The target is a STAS domain-containing protein from Actinomycetes, or possibly one domain of it: MHVIVGTDRTRIVLSGEVDADLGPELQEATAEAEQRGLPIEVDAHHVTFMDSSGVAFLARLSIRSEHRVRLLRVPPTVRFLLEVTRIGELLDVVDDDDTAEPFEPVDSTTP

The starting binder is a nanobody: QVQLVESGGGLVQPGGSLRLSCAASGFTSSGIILRAMGWFRQAPGQGLEAVAAISDDGSITYYADSVKGRFTISRDNSKNTLYLQMNSLRAEDTAVYYCAALAQDYYDYDDWFMYWGQGTLVTVSS

The site is mostly helical. The target's F80 and V84 form a hydrophobic patch, covered by the binder's A36 in CDR1 and A53, I60 and Y62 in CDR2. In CDR3, the binder's W112 meets target V55 and T85, while its M114 meets target D51. The binder's framework residues F40, L48 and W116 gather around F49 in a target loop. Numbering is sequential along each chain and follows no antibody scheme.

All structures and effects on binding described here are computed, not measured.

## Variant 1: position 53

The mutation is A to K at position 53 in CDR2, where alanine rests against target F80. Predicted affinity is much lower, and the model finds no reliable placement for the binder. A long, charged side chain probably fits poorly where a methyl group meets an aromatic ring.

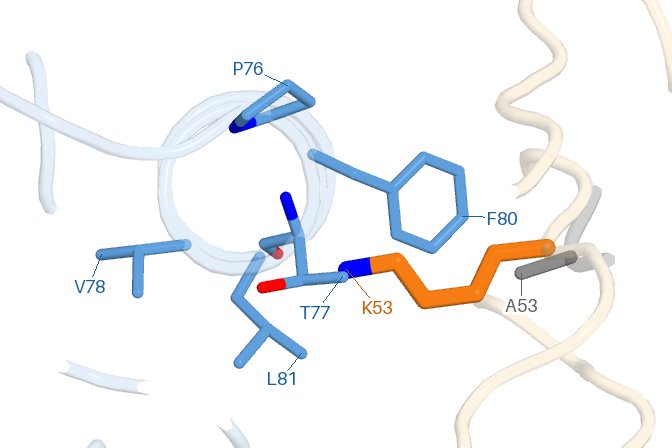
A to K at position 53, laid onto the earlier pose near target T77, F80 and L81, with the old side chain gray, the new one orange and target residues blue. These views use one predicted model apiece and draw its polar contacts as dashes; the description keeps to bonds found in a majority of the models.

## Variant 2: position 112

W to F at position 112 shrinks the CDR3 ring that contacts target V55 and T85. The mutation is predicted to be tolerated but brings no clear gain, so the starting design is kept. Phenylalanine holds those contacts and adds target S52, A56 and I87, while binder D110 gains a salt bridge to target R60 and contact with target I63. A smaller aromatic ring seems adequate here.

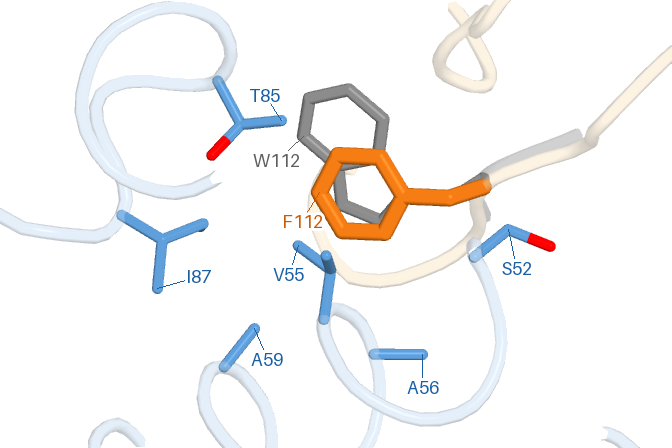
W to F at position 112, with target S52, V55, A56, T85 and I87.

## Variant 3: position 60

In CDR2, I to R at position 60 replaces a side chain lying across target F80, E83 and V84. By the model, this variant is less likely to bind, and its pose is uncertain. Arginine could in principle pair with target E83, but the lost hydrophobic packing probably matters more.

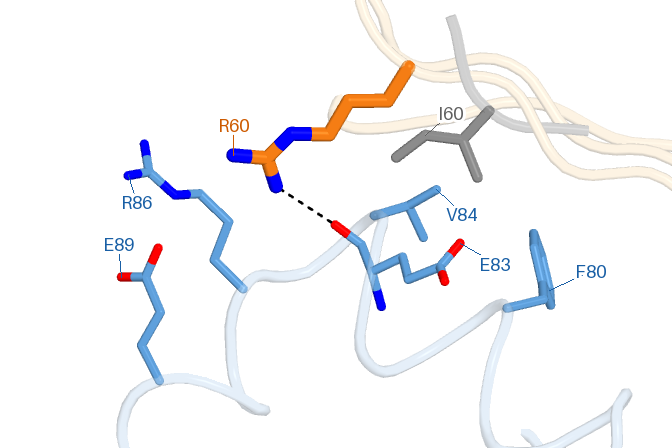
I to R at position 60, with target F80, E83, V84 and R86.

## Variant 4: position 102

L to E at position 102 changes a CDR3 residue that only grazes target S52, L81, V84 and T85. The calculation strongly disfavors it and yields no dependable complex. Even a lightly contacting residue can be shielded from water, and burying an unpaired carboxylate would be costly.

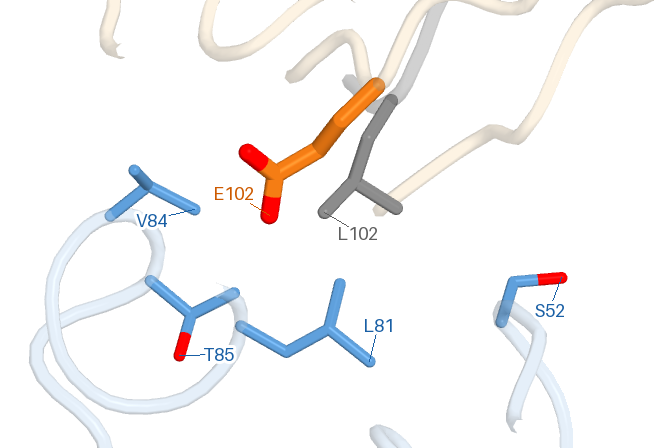
L to E at position 102, laid onto the earlier pose beside target S52, L81, V84 and T85.

## Variant 5: positions 106 and 110

Two CDR3 mutations come together: Y to E at position 106 and D to E at position 110. Neither original residue has a steady contact with the target. The modelled interaction gets stronger, and both mutations are carried forward in the best design so far.

Binder E110 now lies against target R60 and I63 and forms salt bridges with target R60 and R64, while binder E106 finds no steady partner. Target S52 gains packing from binder L102 and W112 and a hydrogen bond from the backbone of binder M114. Glutamate's extra methylene plausibly brings the charge within reach of the arginines, although this variant cannot separate the two mutations.

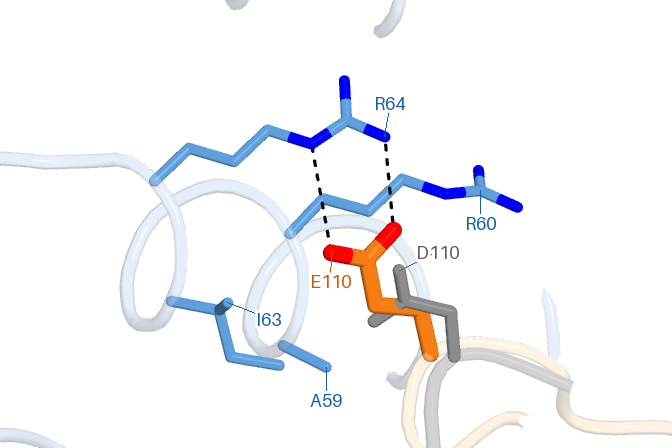
D to E at position 110, with target A59, R60, I63 and R64.

## Variant 6: position 53

A to L at position 53 enlarges the side chain facing target F80 without adding charge. Predicted affinity is lower than for the best design so far, although leucine still contacts that ring. Since lysine and leucine both fall short of alanine, space here is probably limited.

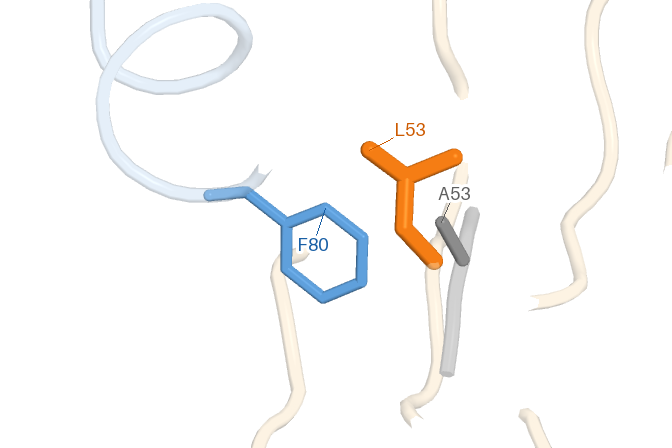
A to L at position 53, beside target F80.

## Variant 7: position 54

I to L at position 54 moves the branch point of a CDR2 residue that just brushes target F80. The mutation is disfavored by the calculation. Leucine makes the same faint contact, so the contacts do not explain the result.

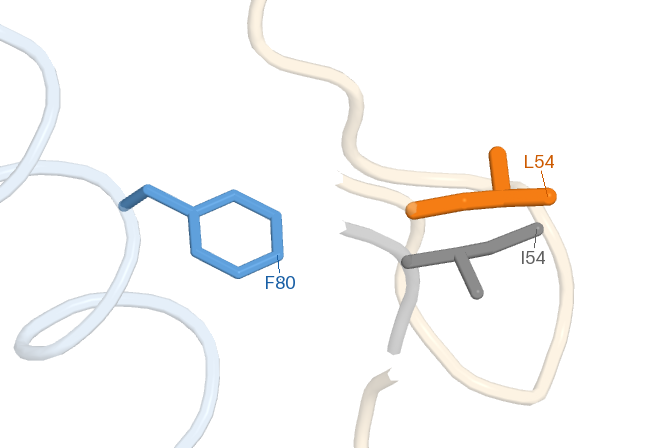
I to L at position 54, beside target F80.

## Variant 8: positions 110 and 112

This variant combines E to D at position 110 with W to F at position 112. The glutamate pairs with target R60 and R64, and the tryptophan covers target S52, V55, A56, T85 and I87. The modelled interaction gets weaker.

Phenylalanine keeps the same partners, but aspartate loses the salt bridges and only skims target A56 and R60. The backbone hydrogen bond from binder M114 to target S52 also disappears. The shorter acid is the likelier cause, given that phenylalanine is tolerated in variant 2.

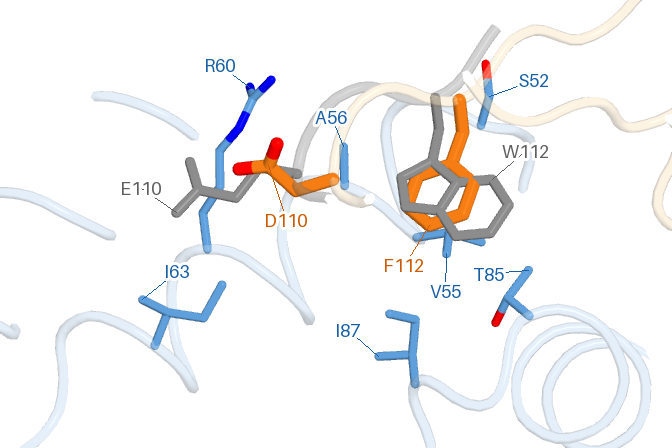
E to D at position 110 and W to F at position 112, with target S52, V55, R60, I63 and T85.

## Variant 9: position 110

E to W at position 110 puts a large aromatic ring in place of the acid that engages target R60, I63 and R64. The change is predicted to be damaging. Tryptophan rests on target A59 and I63, and the backbone hydrogen bond to target S52 now comes from binder W112 instead of M114. Hydrophobic contact apparently cannot make up for the lost charge pairing.

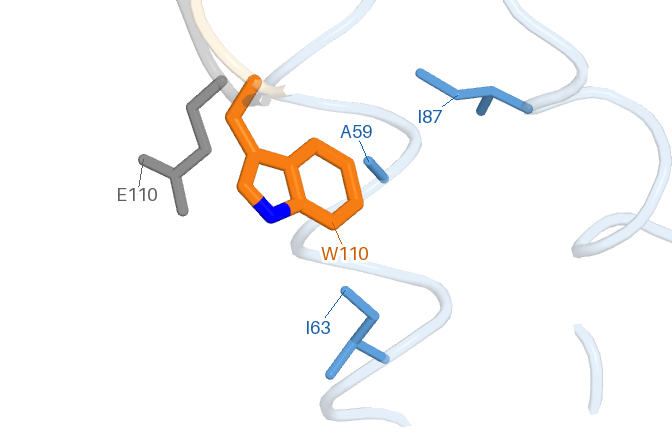
E to W at position 110, with the earlier binder laid onto the new pose near target A59, I63 and I87.

## Variant 10: position 110

Here E to D at position 110 is made alone, shortening the side chain that bridges to target R60 and R64. Predicted affinity is lower. Aspartate makes only glancing contact with target A56, A59, R60 and I63. Because the charge is unchanged and binder E106 stays in place, the comparison points to reach, and it supports a contribution from binder E110 in variant 5.

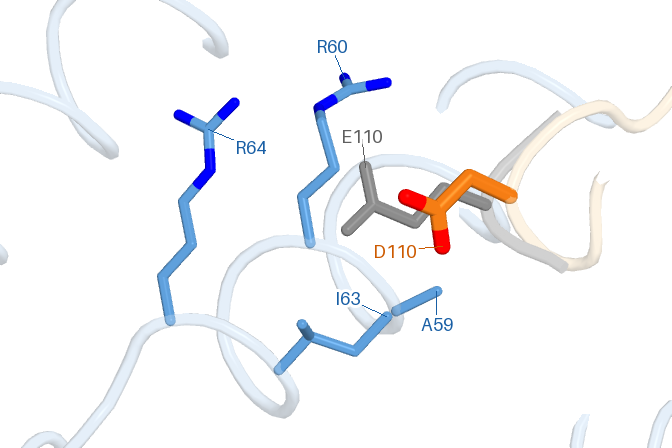
E to D at position 110, with target A59, R60, I63 and R64.

## Variant 11: position 35

R to V at position 35 replaces a CDR1 arginine in marginal contact with target V84. The variant is more likely to bind, by the model, and becomes the best design so far. Valine settles against target V84 and T85. A compact, nonpolar side chain probably suits their methyl groups better than a long, flexible, charged one.

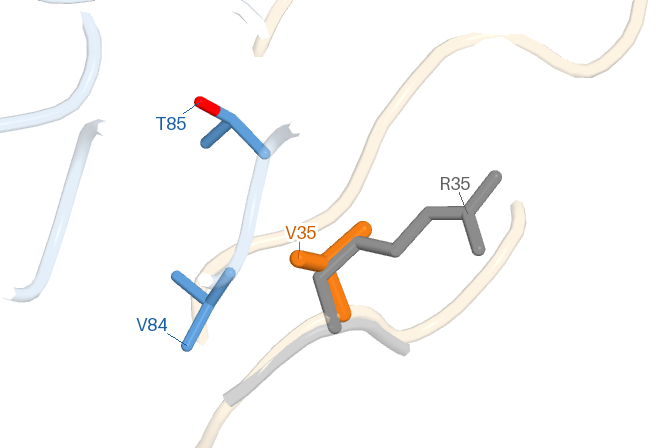
R to V at position 35, with target V84 and T85.

## Variant 12: positions 62 and 102

Y to F at position 62 is paired with L to S at position 102. The CDR2 tyrosine lies on target P76, T77 and F80, and the CDR3 leucine on target S52. The pair is strongly disfavored by the calculation, which gives no trustworthy pose. Losing the tyrosine hydroxyl, the leucine's nonpolar bulk, or both could be responsible. Variant 4 suggests that position 102 is sensitive, but neither mutation is tested alone.

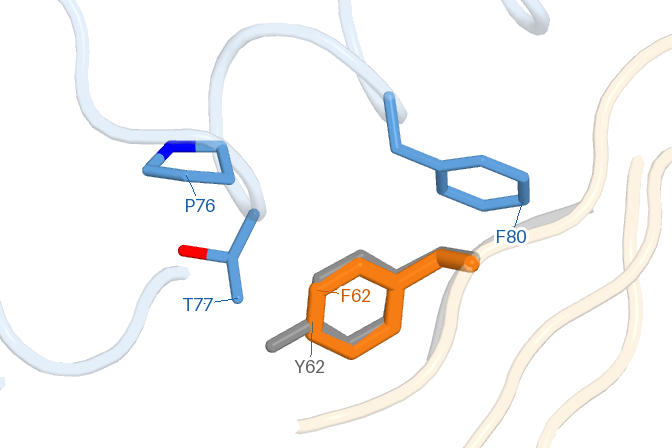
Y to F at position 62, laid onto the earlier pose near target P76, T77 and F80.

## Variant 13: position 112

W to L at position 112 removes the ring spanning target S52, V55, A56, T85 and I87. The modelled interaction gets much weaker.

Leucine retains these partners except A56. Elsewhere, binder V35, I60 and L102 lose their packing against target T85, V84 and S52, respectively, although binder Q104 gains contact with target T85 and a hydrogen bond to its backbone. Since phenylalanine is tolerated, a broad, flat ring may help to seat the surrounding interface.

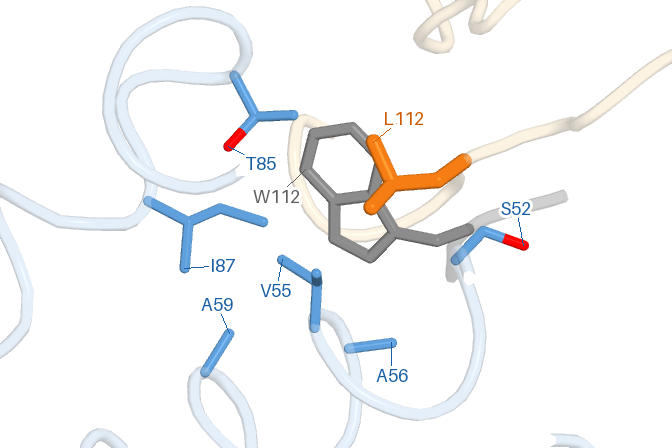
W to L at position 112, with target S52, V55, A56, T85 and I87.

## Variant 14: positions 36 and 110

The mutations are A to I at position 36, where alanine contacts target F80 and V84, and E to R at position 110, where glutamate pairs with target R60 and R64. By the model, the variant is far less likely to bind, and no convincing complex emerges. Repulsion between arginines is a plausible cause, as is crowding by isoleucine, and the two cannot be told apart here.

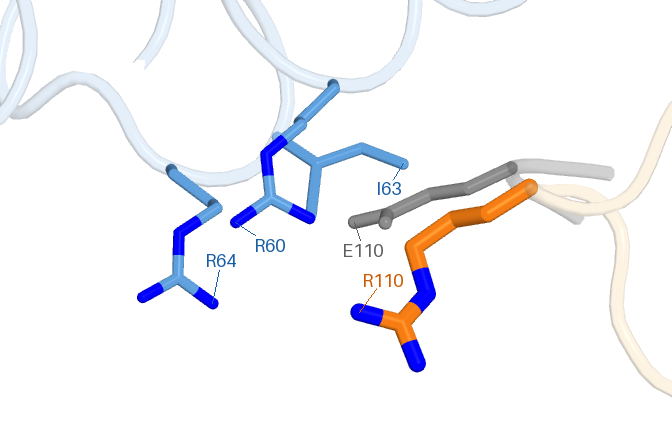
E to R at position 110, with target R60, I63 and R64.

## Variant 15: position 55

S to Q at position 55 lengthens a small CDR2 residue that sits against target V84. This is predicted to be damaging. Glutamine keeps the same partner, so the contacts offer no clear reason, though its extra length may be hard to accommodate.

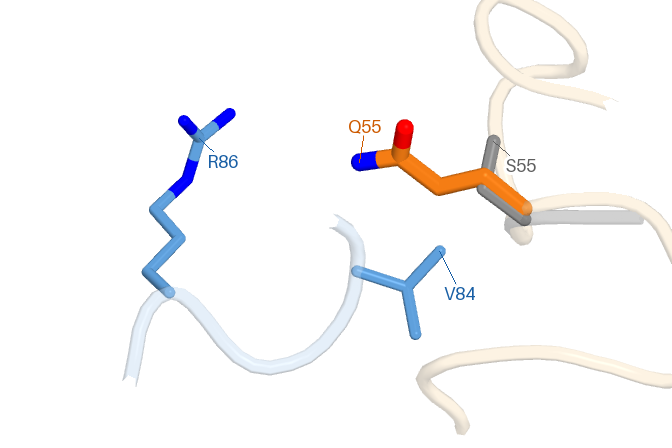
S to Q at position 55, with target V84 and R86.

## Variant 16: position 113

F to L at position 113 alters a CDR3 residue that hardly reaches target S52. Predicted affinity is much lower. Leucine's own contact is equally faint, but binder L48 loses its packing against target F49, and binder M114 loses its backbone hydrogen bond to target S52. The phenylalanine may act indirectly, by supporting the shape of CDR3.

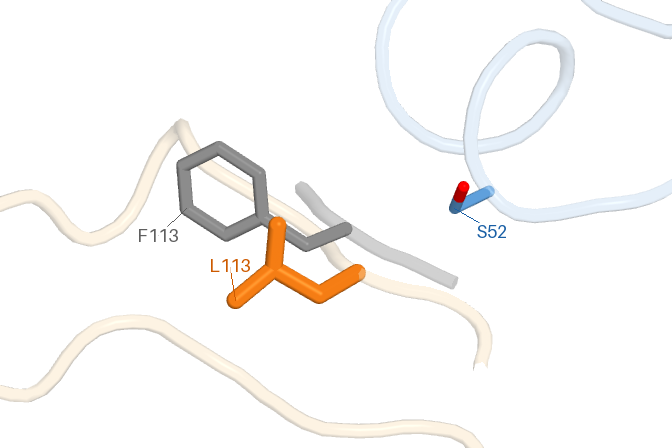
F to L at position 113, near target S52.

## Variant 17: position 113

F to S at position 113 exchanges the same ring, lightly touching target S52, for a small polar group. The mutation is predicted to be severely damaging.

Serine has no steady target contact, and the binder shifts. Its V35 loses target V84 and T85, and its A36 loses target F80. Instead, binder F40 meets target T77 and F80, and binder A50 meets target P76. Together with variant 16, this suggests that a residue can organize an interface while contributing little contact itself.

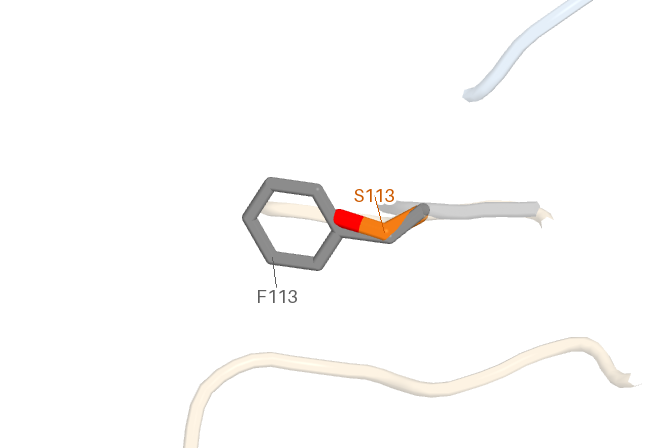
F to S at position 113, with the earlier binder laid onto the new pose and no target residue drawn.

## Variant 18: position 62

Y to I at position 62 replaces the ring lying along target P76, T77 and F80. The calculation strongly disfavors the change. Isoleucine contacts target F80 and E83 but no longer P76 or T77, and binder D111 gains a salt bridge to target R60. A shorter, branched side chain probably cannot cover the surface that tyrosine does, particularly the proline, which tends to stack well with aromatic rings.

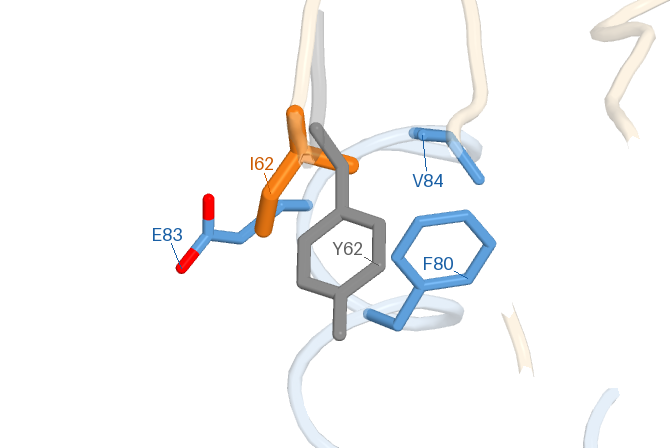
Y to I at position 62, with the earlier binder laid onto the new pose near target F80, E83 and V84.

## Variant 19: position 114

M to T at position 114 changes the CDR3 residue that contacts target D51 and hydrogen-bonds through its backbone to target S52. The mutation is predicted to be advantageous and is kept. Threonine preserves those interactions and adds hydrogen bonds to the backbone and side chain of target S52. Its hydroxyl, held close to the main chain, probably suits this polar spot better than methionine's long, nonpolar side chain.

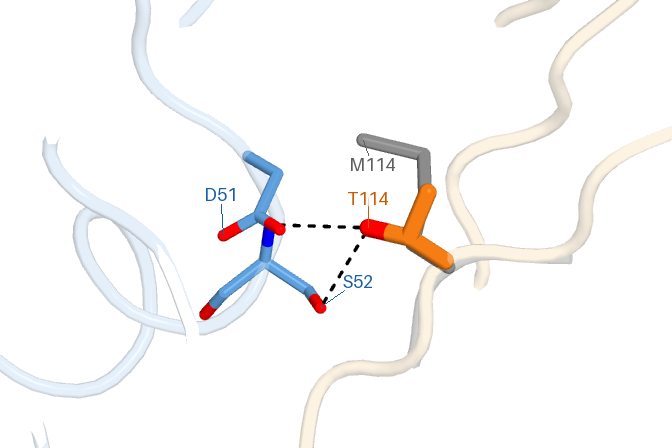
M to T at position 114, with target D51 and S52.

## The final design and what the predictions favor

The best design overall is variant 19: QVQLVESGGGLVQPGGSLRLSCAASGFTSSGIILVAMGWFRQAPGQGLEAVAAISDDGSITYYADSVKGRFTISRDNSKNTLYLQMNSLRAEDTAVYYCAALAQDEYDYEDWFTYWGQGTLVTVSS

It carries R to V at position 35, Y to E at position 106, D to E at position 110 and M to T at position 114. Its predicted affinity is much higher than that of the starting design, and its interface is modelled with confidence. In this complex, binder E110 lies against target R60 and I63 and forms a salt bridge with target R64, while binder D111 pairs with target R60. The mutation at position 106 is never tested alone, so its contribution is unknown.

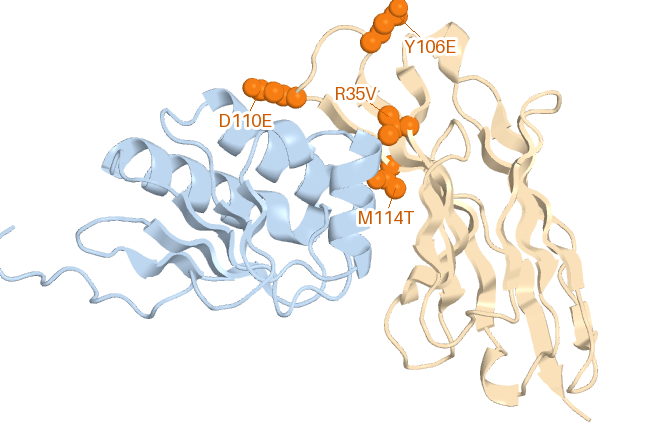
The whole final complex, with the target pale blue, the binder pale orange and the side chains that differ from the start as orange spheres.

Around the target's F80, V84 and T85, the predictions favor closely fitted, mostly nonpolar binder side chains: valine at 35, alanine at 53, isoleucine at 60 and tyrosine at 62, with A36, I54 and S55 retained. In CDR3 they favor an aromatic ring at 112, leucine at 102, and phenylalanine at 113 as a likely structural support. The binder's F40, L48 and W116 cover target F49, but no variant tests alternatives there.

At the polar parts of the site, the predictions favor an acid at binder position 110 that is long enough to reach the target's R60 and R64 region, and a short hydrogen-bonding side chain, threonine, at 114 beside target D51 and S52. In the binder, they argue against positive charge at 35, 53 or 60, an acid at 102, extra bulk at 53 or 55, a shorter acid or a bulky neutral ring at 110, and loss of the aromatic ring at 62, 112 or 113.